The target is a Rhizobiaceae response regulator with CheY-like receiver, AAA-type ATPase and DNA-binding domains, of which this sequence may be one domain: MLTNVTRRRLATEAMNQRVMIVEDEFLIALDVAETIEAMGLKVAGFANARKHALALAAYADIALVDVNLSDGRTGPEIGRELAEQYGITVVFMTGNPDDVEAGVKGSLGVLTKPVMPDVVEKTIDYAVANRLGGMAIVPRELKVFPQNH

The starting design is a 75-residue minibinder: MKTKEELKKEVEEELKKKSKGRNLELETEAEEEEDEVIVYVLVITEKGKHRLEIIIPESEGGSSPWSWIVPLLNQ

The predicted pose of the binder on its target:
């Protein structure tokens, strides 16, 4: 059960969550970033390659990671590194959900592209709640993976 | 090996092509580093201004896909 003080602290912590976007299509990344900013959240940065995603990792809490990047299908391994090494809550985006059929250890789930702004919002709300121990509705568009035990 | 001016022009042309259907403006500058060319892009949209760094390693000669980052300093 949450007190008023606890609710205010969680709301403040939610506003301080930082989202990284790993996406090879710059305008898609820009649209997602603008959606996150409109929610009042912070964009840690965005990048299209492993080196630059890892450079941002210390400053991010949540990452939206495209499965297929311009250098190949490197997104799953980037997402795994972000989750395992940095404790980042990872959500994948893919044009083909079969790309993550077996799931990716440590990730929260996957969205099928194209991802509409309302789906980005619902997914980020869920990811924030997941990180902070709050309650949020799982978007029906999000294929949720079993969490590593 | 392409010059920084040639790379700047290529980046600008590619981003303009990819931005068809969205009203935005691009301002570009390029800087040579020891092992790479960095093209700085200011993207101006109806919602704001966004800084982008496109990093082109000399070893790839500009013919491979570019890597890019929005640096934390734009926050």
């Amino acid at each position: 059960m949450l007190t008023n003080v606890t609710r205010r602290r969680l709301a403040t912590e939610a506003m301080n969550q930082r989202v990284m976007i790993v996406e090879d299509e710059f305008l898609i990344a820009l649209d997602v970033a603008e959606t996150i900013e409109a929610m009042g959240l912070k964009v840690a940065g965005f990048a299209n390659a492993r080196k630059h995603a890892l450079a941002l990792a210390a400053y991010a809490d949540i990452a939206l990671v495209d499965v297929n990047l311009s250098d190949g299908r490197t997104g799953p391994e980037i997402g795994r590194e972000l989750a395992e090494q940095y404790g980042i809550t990872v959500v994948f985006m893919t044009g083909n959900p079969d790309d993550v059929e077996a799931g990716v250890k440590g990730s929260l789930g996957v969205l099928t592209k194209p991802v509409m702004p309302d789906v980005v919002e619902k997914t980020i709300d869920y990811a924030v709640a997941n990180r902070l121990g709050g309650m949020a509705i799982v978007p029906r568009e999000l294929k949720v993976f079993p969490q590593n035990h | 090996m392409k010059t920084k001016e040639e790379l700047k022009k290529e980046v600008e042309e590619e981003l303009k092509k990819k931005s068809k259907g969205r009203n935005l403006e691009l301002e570009t500058e390029a800087e040579e580093e020891e092992d790479e060319v960095i093209v700085y892009v200011l993207v101006i949209t109806e919602k704001g201004k966004h800084r982008l760094e496109i990093i082109i390693p000399e070893s790839e000669g500009g013919s491979s896909p570019w890597s890019w980052i929005v640096p934390l300093l734009n926050q």

The site on the target includes a helical stretch carrying Phe26, Leu27, Leu30, Asp31 and Glu34, a segment from Val43 to Ala49, and another helical stretch carrying His52, Leu56 and Tyr59. All structures and outcomes here are computed, and none is measured.

Each design is made from and compared with the template, the best design so far, which at first is the starting one. Replacements are always in the binder.

## Design 1: Ile69 and Val70

Problem: In strand 4, Ile69 rests on the target's His52 and Leu56, while Val70 packs against the target's Phe46 and hydrogen-bonds to it, backbone to backbone. Does predicted binding rise after Ile69 to Leu and Val70 to Phe?

Solution: No, it falls, and the template stays. No reliable pose emerges. Both original residues branch at the beta carbon, which favors a strand, so losing that shape may disturb the backbone pairing.

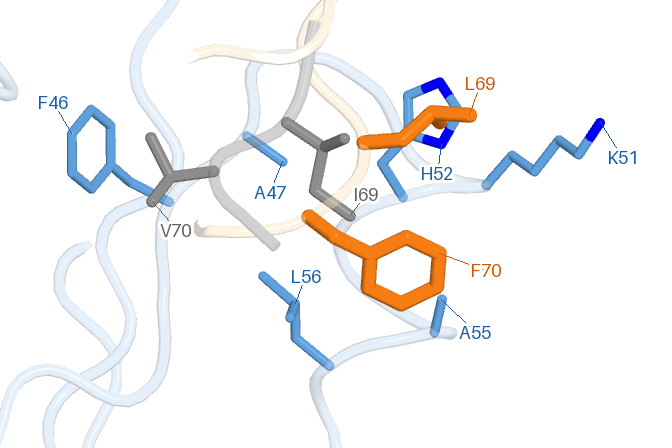
Ile69 to Leu and Val70 to Phe, overlaid on the template's pose near the target's Phe46, His52 and Leu56, with old side chains gray, new ones orange and target residues blue. These views use one predicted model apiece and draw its polar contacts as dashes; only those that persist from model to model count as bonds in the text.

## Design 2: Arg22 and Trp66

Problem: In the binder's loops, Arg22 forms salt bridges with the target's Asp31 and Glu34, and Trp66 makes a backbone hydrogen bond to the target's Asn48. Can I make Arg22 to Ser and Trp66 to Tyr without losing predicted binding?

Solution: No, binding likely drops, and the model cannot place the binder with confidence. Serine lacks arginine's charge and reach, a plausible cost beside two acids, though the tyrosine may contribute.

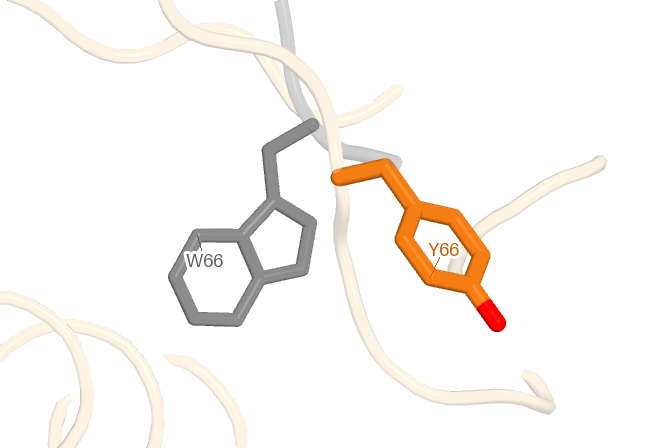
Trp66 to Tyr, overlaid on the template's pose, with no target residue close enough to draw.

## Design 3: His50

Problem: His50, in strand 3, lies against the target's Leu30 and Glu34 and hydrogen-bonds to the latter. Should His50 to Glu be avoided?

Solution: Yes, predicted binding drops, and the pose is uncertain. The replacement puts a negative charge beside the target's Glu34, probably turning a hydrogen bond into repulsion.

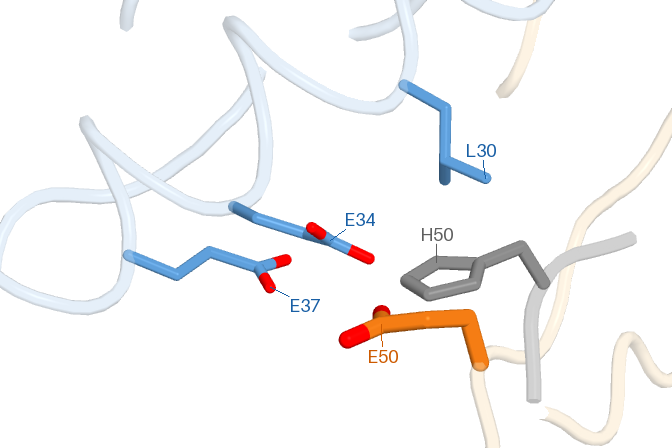
His50 to Glu, with the target's Leu30, Glu34 and Glu37.

## Design 4: Leu52

Problem: Leu52, in strand 3, packs against the target's Phe26. Determine whether predicted binding rises after Leu52 to Ile.

Solution: No, it falls, with no dependable pose. Isoleucine is as large and as oily as leucine but branches closer to the backbone, suggesting that the fit here depends on shape.

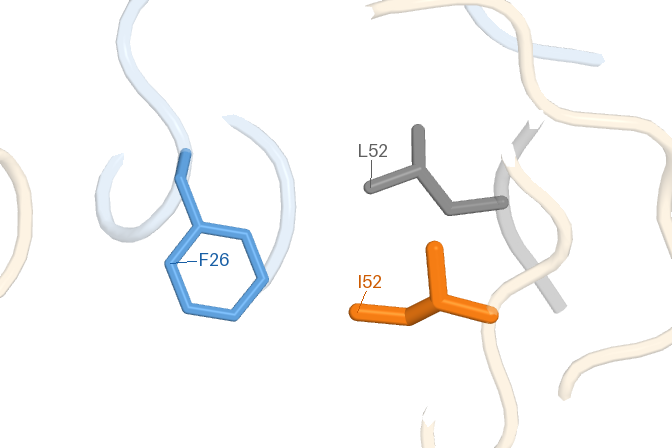
Leu52 to Ile, with the target's Phe26.

## Design 5: Leu52 and Pro65

Problem: Leu52 meets the target's Phe26, and Pro65, in a loop, touches the target's Ser70. Can I make Leu52 to Phe and Pro65 to Ala without worrying about binding?

Solution: No, binding is expected to drop, and the binder's placement is unclear. A ring may fit poorly where leucine sits, or removing proline may loosen the loop.

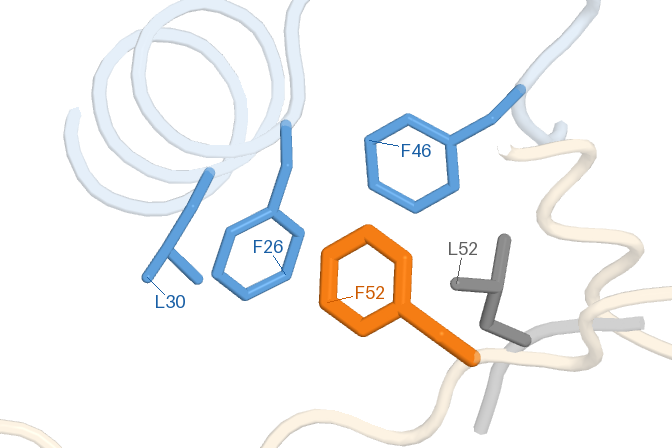
Leu52 to Phe, with the target's Phe26, Leu30 and Phe46.

## Design 6: Ile69 and Val70

Problem: Ile69 contacts the target's His52 and Leu56, and Val70 pairs with the target's Phe46. Should Ile69 to Val with Val70 to Leu be avoided?

Solution: Yes, modelled binding drops, and no convincing pose appears. Position 69 loses a carbon and position 70 gains one. As in design 1, staying hydrophobic is not enough, perhaps because this strand needs a close fit.

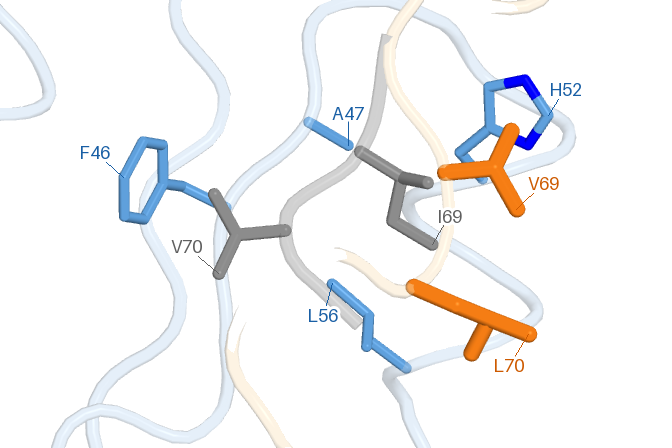
Ile69 to Val and Val70 to Leu, overlaid on the template's pose near the target's Phe46, Ala47, His52 and Leu56.

## Design 7: Leu72

Problem: Leu72, in the loop after strand 4, lies on the target's Ala44 and Tyr59. Does predicted binding rise after Leu72 to Ile?

Solution: No, it stays about flat, and the template keeps leucine. Ile72 packs against the target's Phe46 instead, so one hydrophobic contact seems to make up for those it gives up.

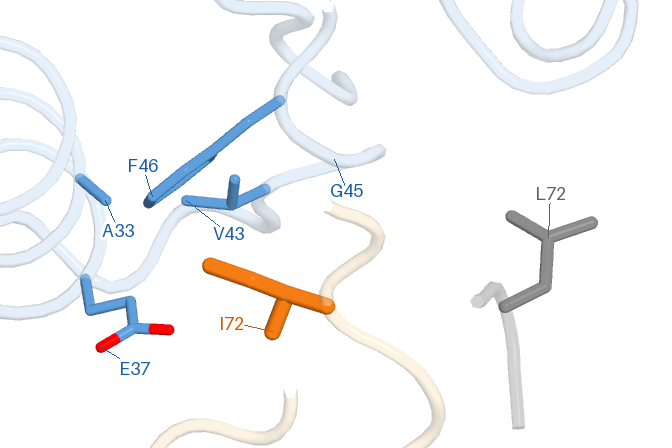
Leu72 to Ile, with the old binder overlaid on the new pose, near the target's Val43, Gly45 and Phe46.

## Design 8: Ser19 and Lys47

Problem: Ser19, in helix 1, grazes the target's Leu27, and Lys47, in a loop, leans on the target's Glu34. Can I make Ser19 to Thr and Lys47 to Glu without losing predicted binding?

Solution: No, binding likely drops, and the pose is unresolved. Reversing a charge beside the target's Glu34 is the likelier cause, echoing design 3, but the threonine is not tested alone.

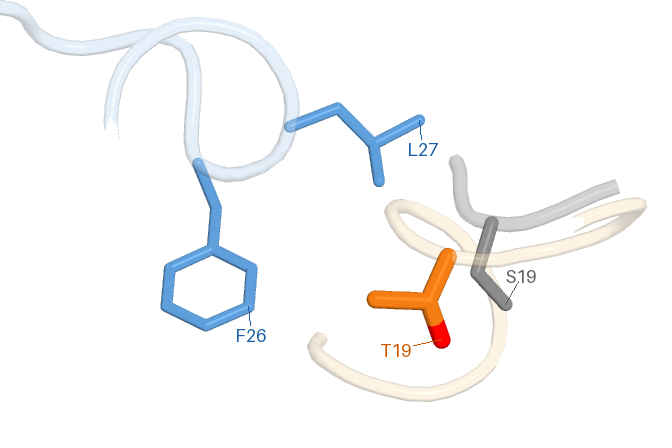
Ser19 to Thr, with the target's Phe26 and Leu27.

## Design 9: Lys18 and Arg22

Problem: Lys18, in helix 1, only brushes the target's Leu27, while Arg22 bridges to the target's Asp31 and Glu34. Should Lys18 to Tyr with Arg22 to Val be avoided?

Solution: Yes, predicted binding drops, with no trustworthy pose. Valine cannot form salt bridges, which may explain the loss. The tyrosine's own effect is unknown.

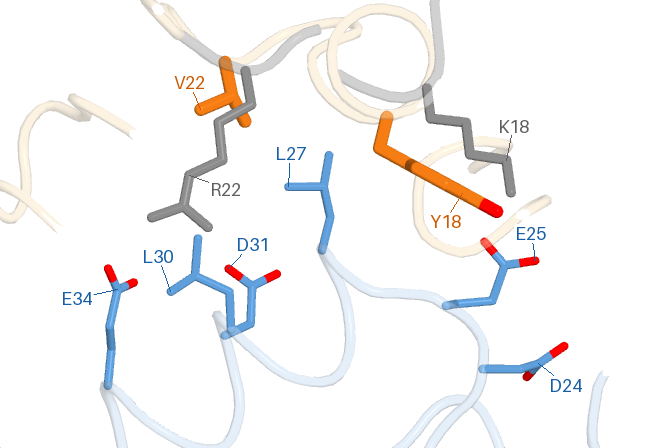
Lys18 to Tyr and Arg22 to Val, overlaid on the template's pose near the target's Leu27, Asp31 and Glu34.

## Design 10: Thr45

Problem: Thr45, in strand 2, hydrogen-bonds to the target's Glu34. Determine whether predicted binding rises after Thr45 to Val.

Solution: No, it falls, and the model settles on no firm pose. Valine nearly matches threonine in shape but has a methyl in place of the hydroxyl, so the hydrogen bond probably matters.

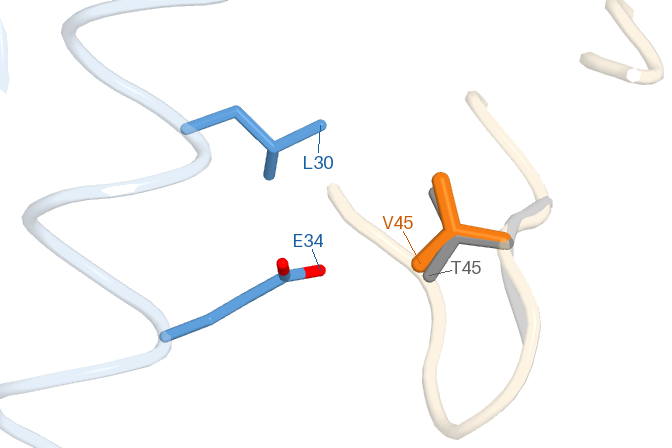
Thr45 to Val, overlaid on the template's pose near the target's Leu30 and Glu34.

## Design 11: Glu53 and Leu72

Problem: Glu53, in strand 3, has no lasting contact with the target, and Leu72 touches the target's Ala44 and Tyr59. Can I make Glu53 to Met and Leu72 to Val without losing predicted binding?

Solution: Yes, binding should improve greatly, and this design becomes the template. Met53 also makes no steady contact, and Val72 packs on the target's Ala44. Thr45 now presses against the target's Glu34, while Arg22 loses its salt bridge to that residue.

These shifts do not readily explain so large a gain. Valine may suit the end of the strand, and methionine may steady the fold or help by removing a charge near an acidic target. Neither can take the credit alone.

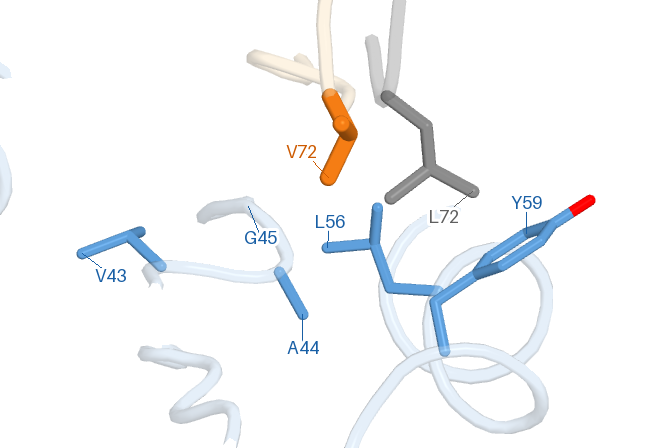
Leu72 to Val, with the target's Val43, Ala44, Leu56 and Tyr59.

## Design 12: Glu14

Problem: Glu14, in helix 1, makes no steady contact with the target. Should Glu14 to Phe be avoided?

Solution: Yes, predicted binding drops sharply. Phe14 makes no steady contact either, so the interface offers no explanation. An aromatic ring in place of a charged, helix-friendly residue may unsettle the binder itself.

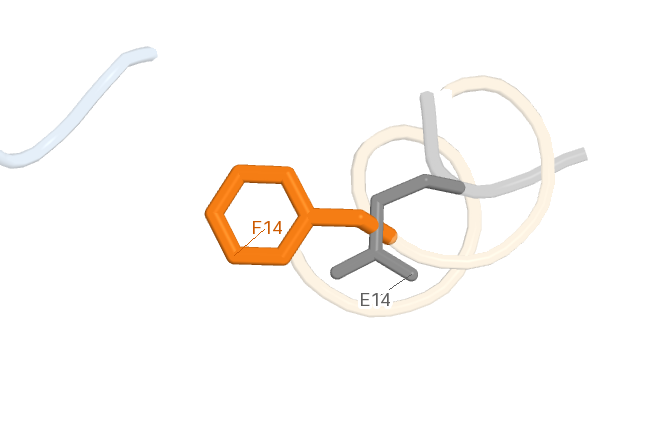
Glu14 to Phe, with no target residue close enough to draw.

## Design 13: Arg22 and Ile69

Problem: In this template, Arg22 lies along the target's Leu27 and forms a salt bridge with its Asp31. Ile69 contacts the target's Ala47, His52 and Leu56. Does predicted binding rise after Arg22 to Asn and Ile69 to Val?

Solution: No, it falls steeply, leaving no reliable pose. Asparagine is short and uncharged, and valine fills less space than isoleucine, so both parts of the interface may suffer.

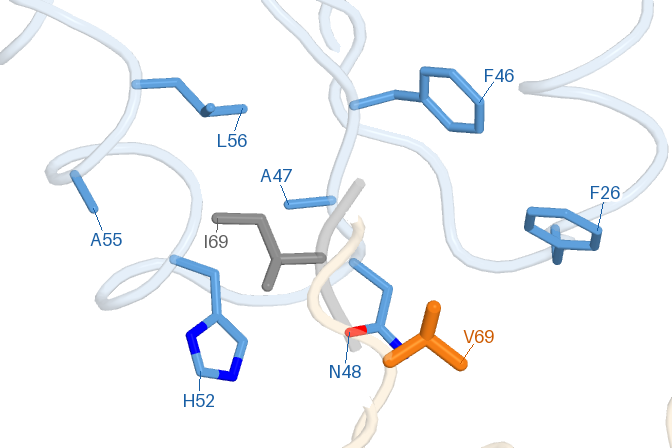
Ile69 to Val, overlaid on the template's pose near the target's Ala47, His52 and Leu56.

## Design 14: Leu52 and Ile69

Problem: Leu52 sits against the target's Phe26, and Ile69 against the target's Ala47, His52 and Leu56. Can I make Leu52 to Tyr and Ile69 to Val without worrying about binding?

Solution: No, binding is expected to drop a long way, and the pose is uncertain. Tyrosine may be the wrong shape for leucine's place, and valine may leave a gap. Their shares cannot be separated.

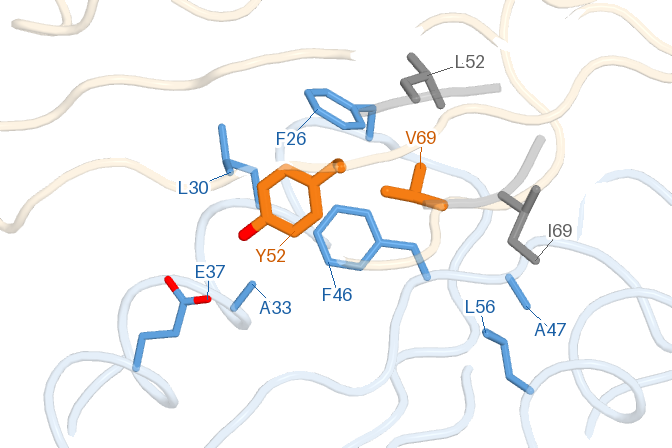
Leu52 to Tyr and Ile69 to Val, with the target's Phe26, Leu30, Phe46 and Leu56.

## Design 15: Lys18

Problem: Lys18, in helix 1, now makes only glancing contact with the target's Glu25 and Leu27. Should Lys18 to Ile be avoided?

Solution: No, it boosts predicted binding, and this design becomes the template. Ile18 packs against the target's Leu27. A compact hydrophobic side chain probably covers that leucine better than flexible, charged lysine does. The loss in design 9 may therefore reflect its Arg22 replacement, or a poorer fit for tyrosine.

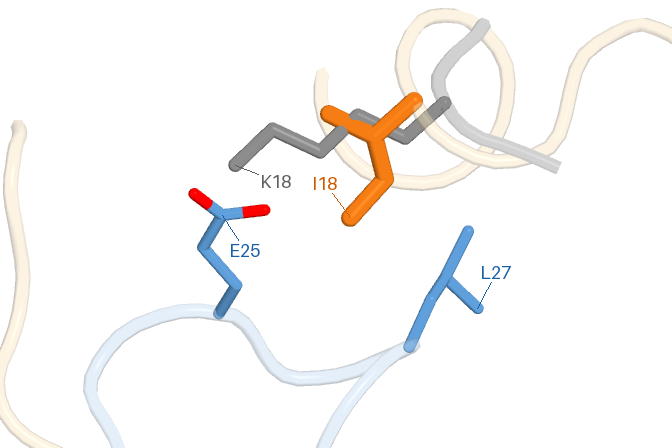
Lys18 to Ile, with the target's Glu25 and Leu27.

## Design 16: Val43 and Ile56

Problem: The binder's Val43, in strand 2, rests on the target's Phe26, while Ile56, in strand 3, has no steady target contact. Determine whether predicted binding rises after Val43 to Met and Ile56 to Val.

Solution: No, it falls heavily, and the binder cannot be placed with confidence. The longer methionine may crowd the target's Phe26, or the smaller valine may weaken the binder's own packing.

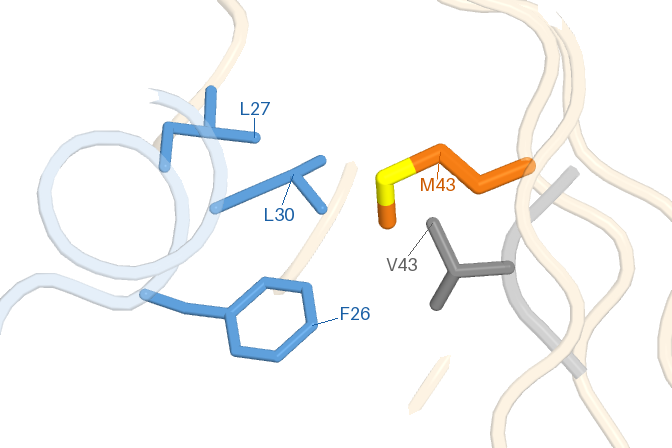
Val43 to Met, with the target's Phe26, Leu27 and Leu30.

## Design 17: Arg51 and Pro57

Problem: Arg51 and Pro57 lie in strand 3, and neither stays in contact with the target. Can I make Arg51 to Tyr and Pro57 to Ile without losing predicted binding?

Solution: No, binding likely drops by a wide margin. Tyr51 packs on the target's Leu30 and Phe46 and hydrogen-bonds to its Glu37, while Ile57 has no steady contact. The binder also gains salt bridges from Arg22 to the target's Glu34 and from Lys49 to its Glu37, and Leu24 meets the target's Leu30.

However, Thr45 and Lys47 both lose hold of the target's Glu34. The interface appears to rearrange, and the new contacts seem not to repay that loss.

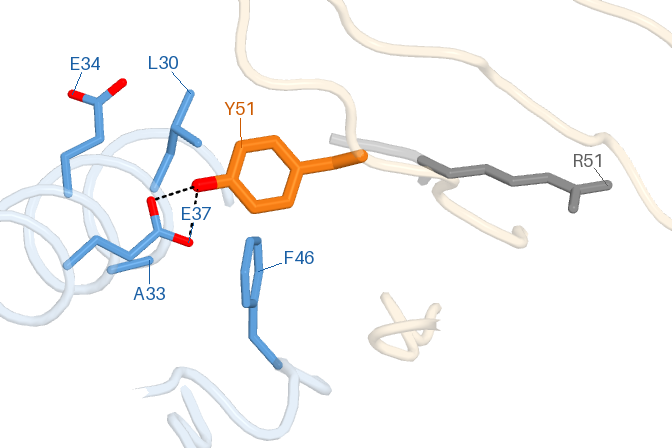
Arg51 to Tyr, with the target's Leu30, Glu34, Glu37 and Phe46.

## What the predictions favor

The best overall is design 15, which carries Lys18 to Ile, Glu53 to Met and Leu72 to Val. It is predicted to bind far better than the starting design, with a confidently modelled interface.

Its sequence is: MKTKEELKKEVEEELKKISKGRNLELETEAEEEEDEVIVYVLVITEKGKHRLMIIIPESEGGSSPWSWIVPVLNQ

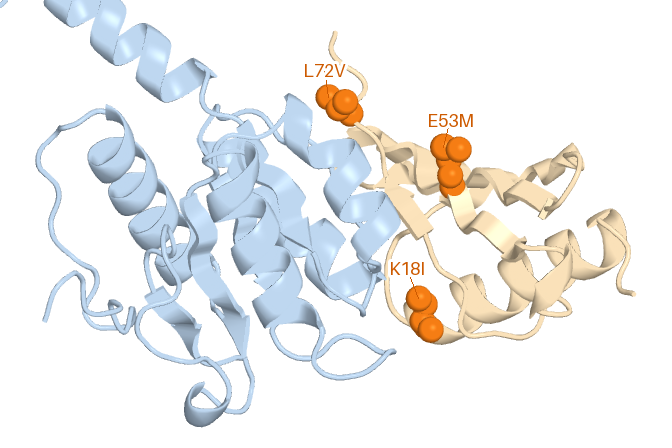
The final complex, with the target pale blue, the binder pale orange and side chains that differ from the start as orange spheres.

The predictions favor a binder strand that pairs with the target's backbone: Trp68 with the target's Asn48, Val70 with its Phe46, and Val72, just past the strand, with its Ala44. Trp68, never replaced here, also spreads across the target's Phe26 and Phe46. Ile69 and Val70 appear best kept, although they are only changed in paired replacements. Position 72 accepts leucine, isoleucine or valine, with valine appearing in the best design alongside Met53.

The target's exposed hydrophobic residues seem to want aliphatic partners of the right shape: the binder's Val43 and Leu52 on the target's Phe26, and Ile18 on its Leu27. The target's acids favor positive charges and hydrogen-bond donors: the binder's Arg22 for Asp31, and its Thr45, Lys47 and His50 around Glu34.

The predictions argue against placing acids near the target's Glu34, removing the hydroxyl of the binder's Thr45, giving up Arg22 or reshaping Leu52. They also caution that positions away from the interface, such as the binder's Glu14, can matter, and that new contacts may not help when established ones are lost.